# Reading minibinder edits against a bacterial endonuclease

The target is an endonuclease protein from the Rhizobium/Agrobacterium group.

Target sequence: MTGFVYMMSDKPRGVIYTGVTSDLHGRIWEHRNEIHKGFTQKYRAKNLVWFENHPNIVLAIQREKSLKRYMREWKIKLIEELNPTWIDLYERIDEIENVYRPHPNTREWNDYN

Starting binder sequence: PTYEEILERLRRAARTALERAPGDEEVREAYELVQSAEADAPSLLEAIMALAEVIADELDDDDDMKDTLIDIMDDVVRAAR

A model of the two together, with the target as the first chain:
């Protein structure tokens, strides 16, 4: 089962929300439409500014946990490597590949699948 | 832990998820899949993935459930080696 880690924001270098989902298009639609009360609704963080593809959802959950501990500057660096202008990527989800590619000798985690 | 012990822990995690989202159809479906799982690696992995999906999609803010799920996955992988 494929998983996604993603980041939402309200504007370039604005607030950053980190989340995980198995259905990126559906989850971002919910954030954009403020279906859930929470951080993105409260801060109007409706733009998908970054995401990362994972081969299964458990790996994505683990990655999300790691990224939530990152300092803000590291999150900004990840975003700007993919999306220097912080545009909303929602309409481009199917056009963008940002597959998490662990170092070649991270076999232990790939065997986790 | 044995596969039976892992399955018991997975079933408790699934019950907790259902209690936190009792009207959620996807969570209920994952709960039922976990309840029907067998104490072997292929069955446990399938059940873990189903539960993980609903935790990510329906219980996204529940860090304790995510930690529990990661721990259960680690245990299955170790038991299968």
């Amino acid at each position: 089962m494929t998983g996604f880690v993603y980041m939402m924001s309200d504007k370039p270098r604005g607030v950053i929300y980190t989340g995980v989902t198995s259905d990126l298009h559906g989850r971002i639609w919910e954030h954009r439409n403020e279906i859930h009360k929470g951080f993105t609704q409260k801060y109007r963080a409706k733009n998908l500014v970054w995401f990362e593809n994972h081969p299964n959802i458990v790996l994505a959950i683990q990655r999300e946990k790691s990224l939530k501990r990152y300092m803000r500057e590291w999150k900004i660096k990840l975003i700007e490597e993919l999306n220097p202008t912080w545009i909303d990527l929602y309409e481009r989800i199917d056009e963008i590949e940002n597959v998490y590619r662990p170092h070649p000798n991270t076999r232990e985690w790939n065997d986790y699948n | 832990p044995t596969y039976e012990e892992i399955l018991e822990r997975l079933r408790r995690a699934a019950r907790t998820a259902l209690e936190r989202a009792p009207g959620d159809e996807e969570v209920r479906e994952a709960y039922e899949l976990v309840q029907s799982a067998e104490a072997d690696a292929p069955s446990l992995l399938e059940a873990i993935m189903a539960l993980a999906e609903v935790i990510a999609d329906e219980l996204d803010d529940d860090d304790d459930m995510k930690d529990t799920l990661i721990d259960i996955m680690d245990d299955v992988v170790r038991a299968a080696r």

Every structure and binding outcome here is a computed prediction, not a measurement.

## 1. D60P

Q: Binder loop residue D60 hydrogen-bonds to target Y17 and forms a salt bridge with R27, but lies near the like-charged E64. Would swapping the starting design for D60P improve binding?

A: Yes, an improvement is predicted, and this candidate becomes the current lead. Proline only grazes target R27. Removing the repulsion and stiffening the loop may outweigh the lost polar contacts.

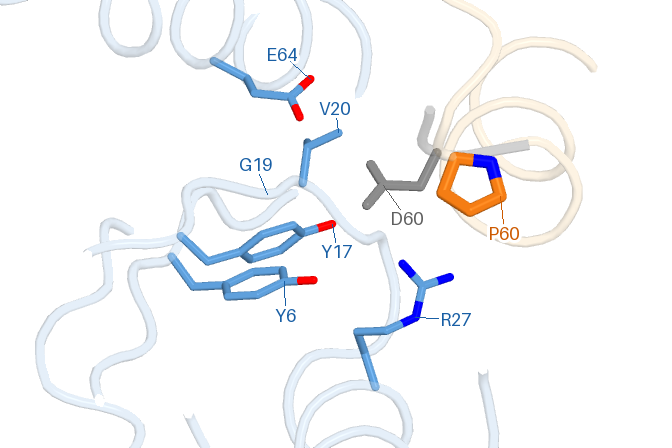
D60P near target Y17, R27 and E64, with the old side chain gray, the new one orange and target residues blue. Only one of the repeated predictions is pictured each time, with dashes for its possible hydrogen bonds; the text follows the consensus of the predictions, so the two can differ.

## 2. E53S

Q: Binder E53, in helix 3, rests against target M1 and S22. What verdict would you give E53S?

A: Unfavorable; predicted binding falls sharply. No reliable bound arrangement emerges, perhaps because serine offers little packing surface and supports helices poorly.

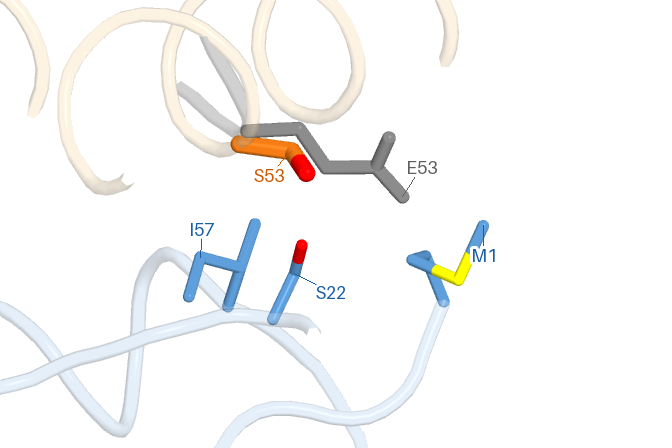
E53S overlaid on the current lead's pose, near target M1 and S22.

## 3. E53A

Q: At the same spot beside target M1 and S22, does E53A hold the target more firmly than the current lead does?

A: Yes, more firmly in the prediction, and the current lead becomes D60P/E53A. Alanine keeps only the contact with target M1. Unlike serine, it is nonpolar and favors helices, which may explain their different outcomes.

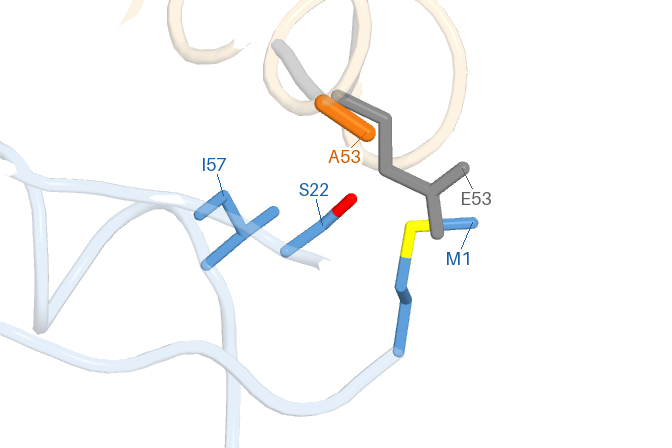
E53A beside target M1, S22 and I57.

## 4. D57T

Q: Binder D57, in helix 3, hydrogen-bonds to target T21 and S22, while its backbone bonds to R27. Would D57T improve on the current lead?

A: No, a large setback is predicted, with no dependable placement on the target. Threonine's hydroxyl probably cannot replace the hydrogen-bond network of a carboxylate.

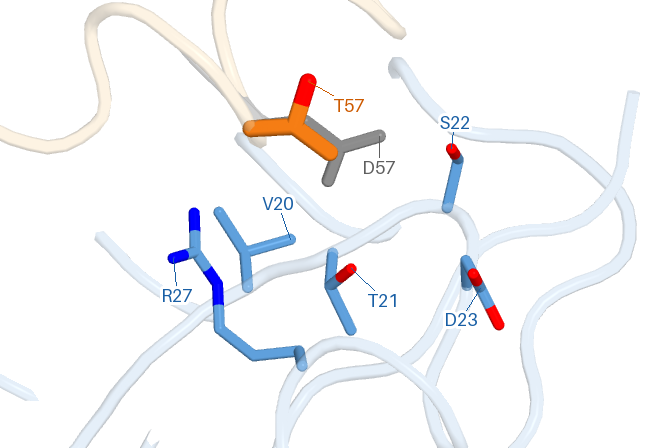
D57T overlaid on the current lead's pose, near target T21, S22 and R27.

## 5. I48Y

Q: Binder I48, in helix 3, just brushes target V58. How would you judge I48Y?

A: Unfavorable; modelled binding drops steeply. Tyrosine settles against target V58, and the binder gains contacts with target Y17, R27 and K68 while losing others with V20, W109 and Y112. The bulky ring may shift the binder into a poorer fit.

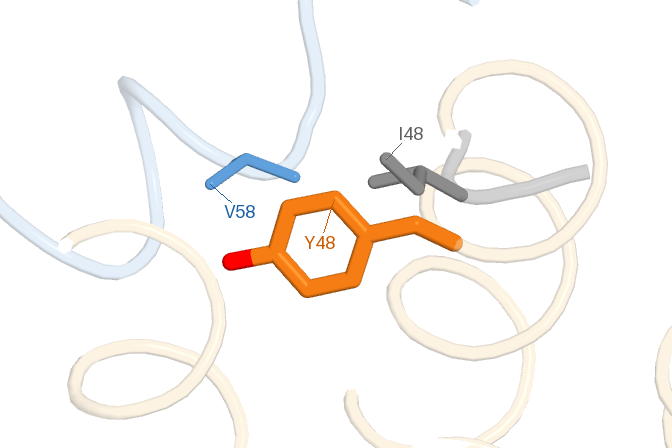
I48Y beside target V58.

## 6. D67W

Q: Binder D67, in helix 4, forms a salt bridge with target K65. Does D67W leave the target bound more firmly?

A: No, far less firmly by prediction, and the binder's position becomes uncertain. Losing the charge pair and adding a large ring could both contribute.

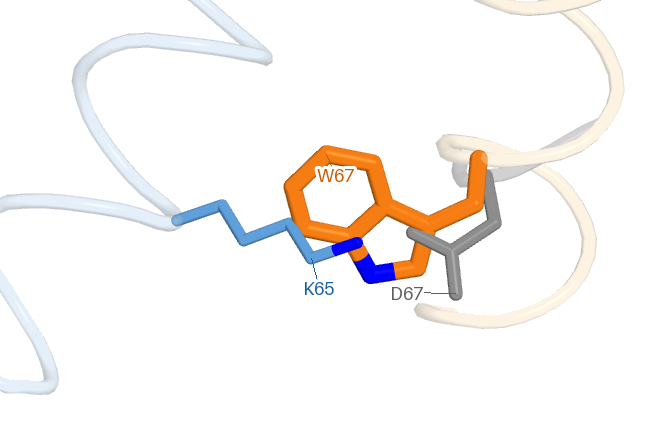
D67W overlaid on the current lead's pose, near target K65.

## 7. K66Y

Q: Binder K66, in helix 4, lies against target I61 and pairs with E64, though the positive K68 is close. Would switching to K66Y improve binding?

A: No, it is a major predicted setback, yielding no convincing complex. The salt bridge probably matters more than relief from the nearby like charge.

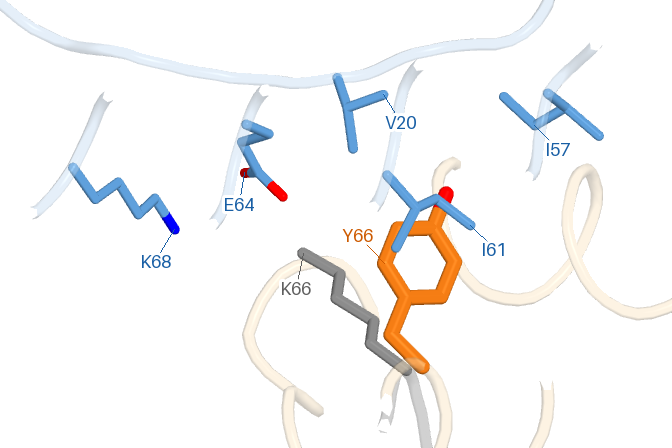
K66Y overlaid on the current lead's pose, near target I61, E64 and K68.

## 8. I70Y

Q: Binder I70, in helix 4, nestles against target I61, Q62 and R107. What is your verdict on I70Y?

A: Unfavorable; computed binding is much weaker. Tyrosine touches target Q62 and W109 but leaves I61 and R107, and binder D74 loses its hydrogen bond to target W109. The ring may be too large for isoleucine's space.

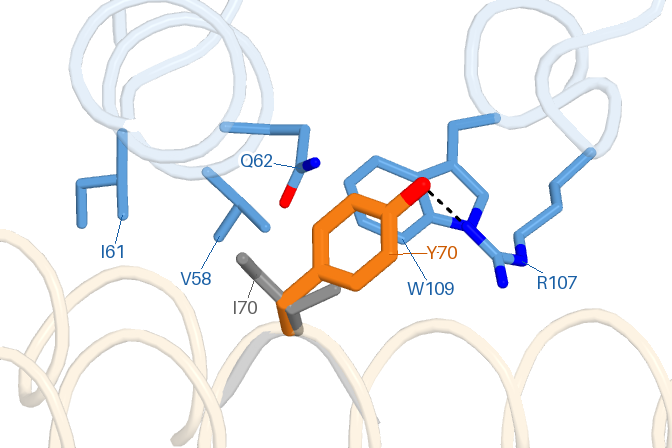
I70Y among target I61, Q62, R107 and W109.

## 9. D57V

Q: Return to binder D57 and its hydrogen bonds with target T21, S22 and R27. Does D57V give a firmer hold?

A: No, the expected hold is far weaker, with no trustworthy binding geometry. Valine's side chain cannot form hydrogen bonds, which likely leaves target T21 and S22 without a partner.

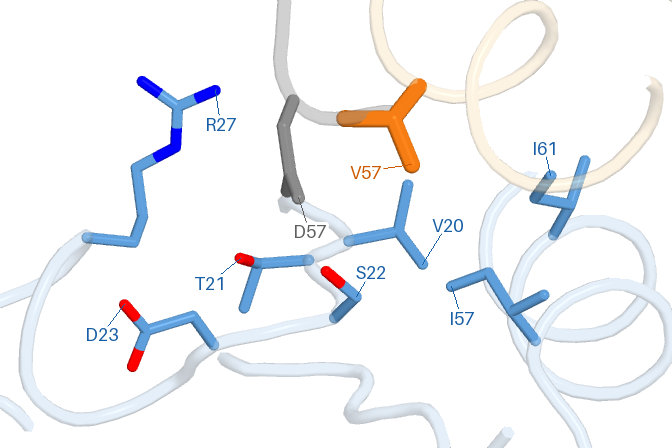
D57V overlaid on the current lead's pose, near target T21, S22 and R27.

## 10. A56I

Q: Binder A56, in helix 3, sits against target V20, I57 and I61. Would A56I be a step up?

A: No, it is predicted to be a lateral change, so alanine stays. Isoleucine keeps those contacts, reaches target T21 and makes a backbone hydrogen bond to R27. Neighbors gain packing too, but binder D61 approaches the like-charged target E64, possibly cancelling the gains.

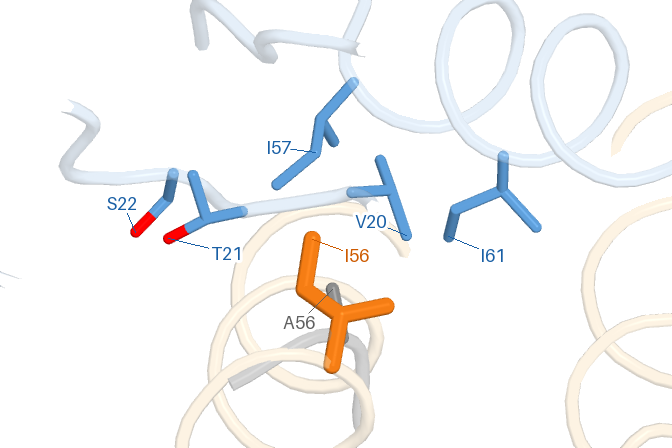
A56I among target V20, T21, I57 and I61.

## 11. A52W

Q: Binder A52, in helix 3, lightly touches target I57, V58 and I61. How would you rate A52W?

A: Unfavorable; predicted binding falls a long way, and no clear binding mode appears. Although the patch is hydrophobic, it probably lacks room for tryptophan.

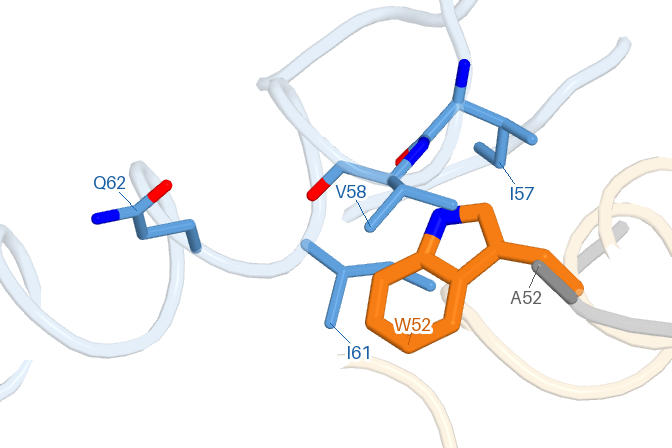
A52W overlaid on the current lead's pose, near target I57, V58 and I61.

## 12. M73L

Q: Binder M73, in helix 4, leans on target V58 and W109. Does M73L grip more firmly than the current lead?

A: No, much less firmly in the prediction. Leucine retains both partners, and binder D57 gains packing with target S22, so the contacts do not explain the loss.

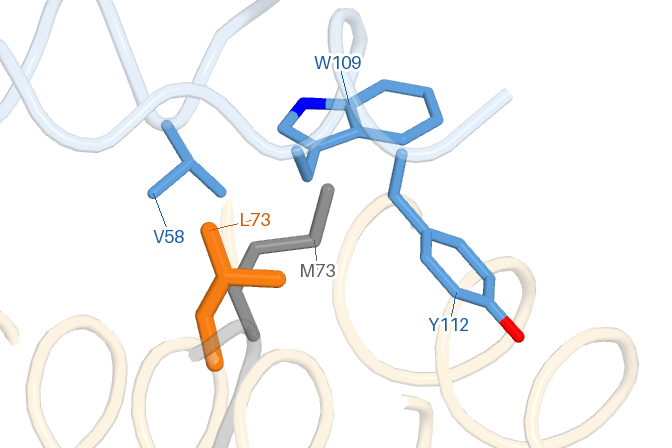
M73L near target V58, W109 and Y112.

## 13. D57S

Q: Binder D57 uses its side chain to hydrogen-bond with target T21 and S22, including the S22 backbone. Would D57S make a better candidate?

A: No, a severe setback is predicted, and the docking is unresolved. Together with threonine and valine, serine suggests that this site depends on aspartate's reach and two acceptor oxygens.

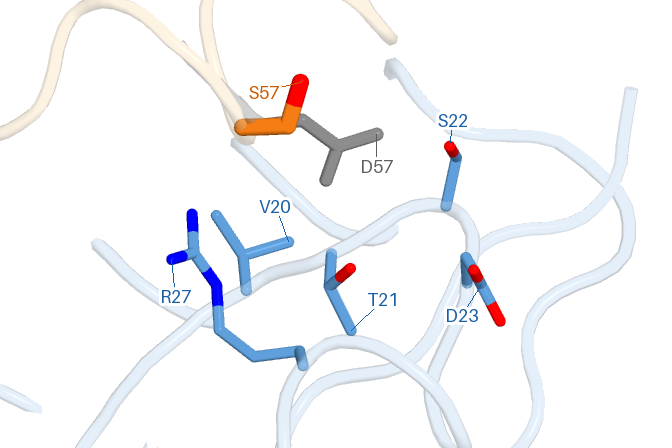
D57S overlaid on the current lead's pose, near target T21, S22 and R27.

## 14. K66V

Q: Binder K66 touches target I61 and bridges to E64, close to K68. What verdict does K66V deserve?

A: Unfavorable; modelled binding drops heavily, without a settled position on the target. Neither valine nor tyrosine substitutes, suggesting that lysine's flexible reach and positive charge matter.

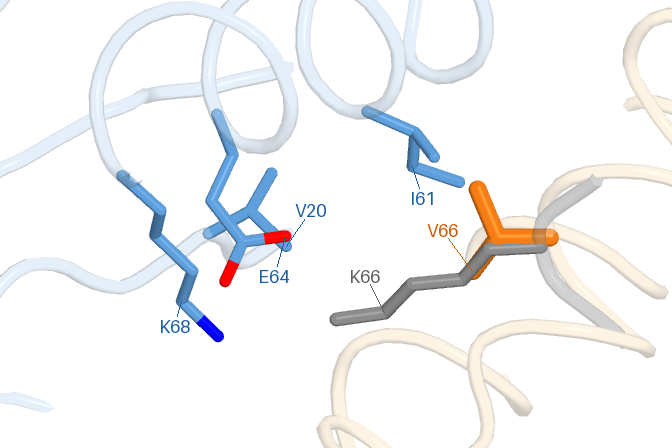
K66V overlaid on the current lead's pose, near target I61, E64 and K68.

## 15. L69I

Q: Binder L69, in helix 4, makes only glancing contact with target V58. Is the target held more firmly with L69I?

A: Yes, more firmly as computed, making D60P/E53A/L69I the current lead. Isoleucine skims target V58 and I61, while binder D74 loses its hydrogen bond to target W109. These contacts offer no clear reason for the gain.

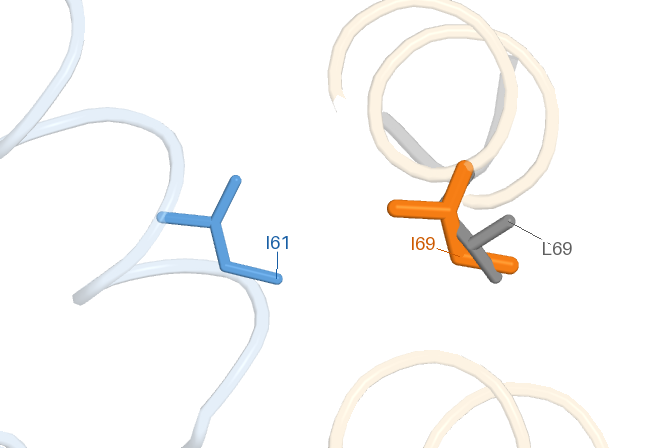
L69I beside target I61.

## 16. I70L

Q: Binder I70 now rests on target I61 and Q62. Would adding I70L improve the current lead?

A: No, the prediction is a sideways move, so isoleucine stays. Leucine keeps both contacts, adds target W109 and makes a backbone hydrogen bond to R107. Unlike tyrosine, it stays against target I61, which may be why it is tolerated.

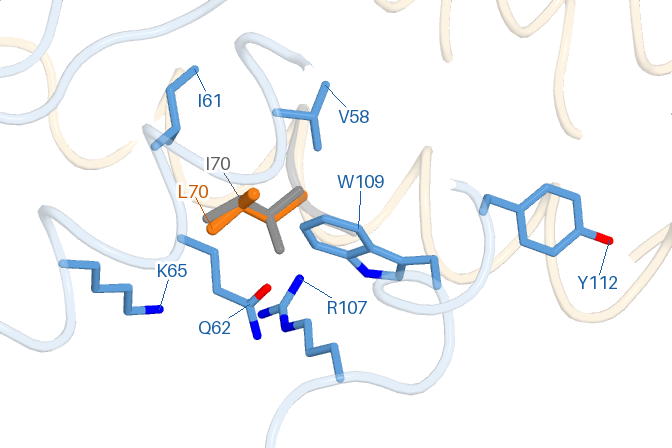
I70L among target I61, Q62, R107 and W109.

## 17. R81K

Q: Binder R81, at the C-terminal tip, has no lasting contact with the target. What do you make of R81K?

A: Neutral; predicted binding is about flat, and arginine stays. Lysine finds no stable partner either, so this position probably contributes little.

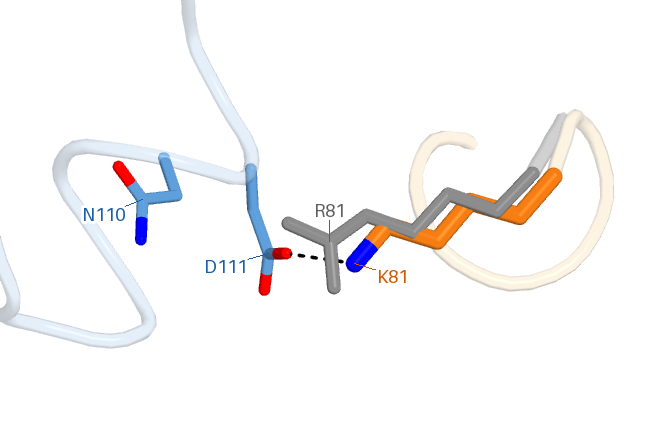
R81K with target N110 and D111.

## What this target wants from a binder

The best candidate overall is D60P/E53A/L69I, predicted to bind far better than the start, with a confidently modelled interface.

Final binder sequence: PTYEEILERLRRAARTALERAPGDEEVREAYELVQSAEADAPSLLEAIMALAAVIADELPDDDDMKDTIIDIMDDVVRAAR

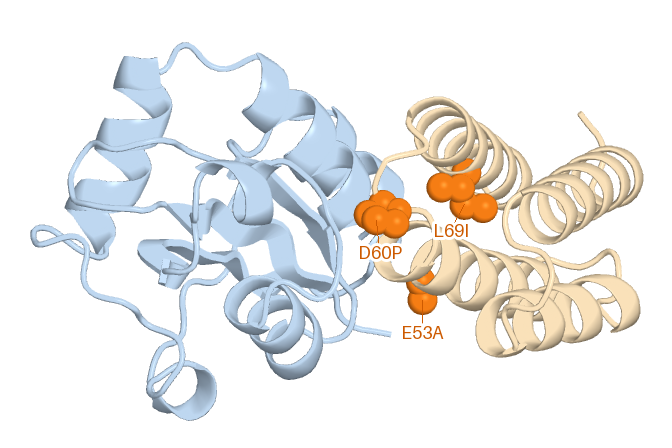
The final complex, with the target pale blue, the binder pale orange and the D60P/E53A/L69I side chains as orange spheres.

The predictions favor a binder whose helices 3 and 4 cover the target's hydrophobic V20, I57, V58 and I61, with polar anchors alongside. Keep binder D57 for hydrogen bonds to target T21 and S22, binder K66 to pair with target E64, and binder D67 to pair with target K65. Binder D74 also pairs with target R107, though no edit tests it.

Within the binder's packing face, the predictions favor small alanines at 52 and 53, alanine or isoleucine at 56, isoleucine at 69, isoleucine or leucine at 70, and methionine over leucine at 73. At loop position 60, beside target R27, they prefer proline to aspartate.

They disfavor large aromatic rings at binder positions 48, 52, 66, 67 and 70, serine at 53, and neutral replacements for the charged anchors at 57, 66 and 67. Extra contacts alone do not ensure better predicted binding.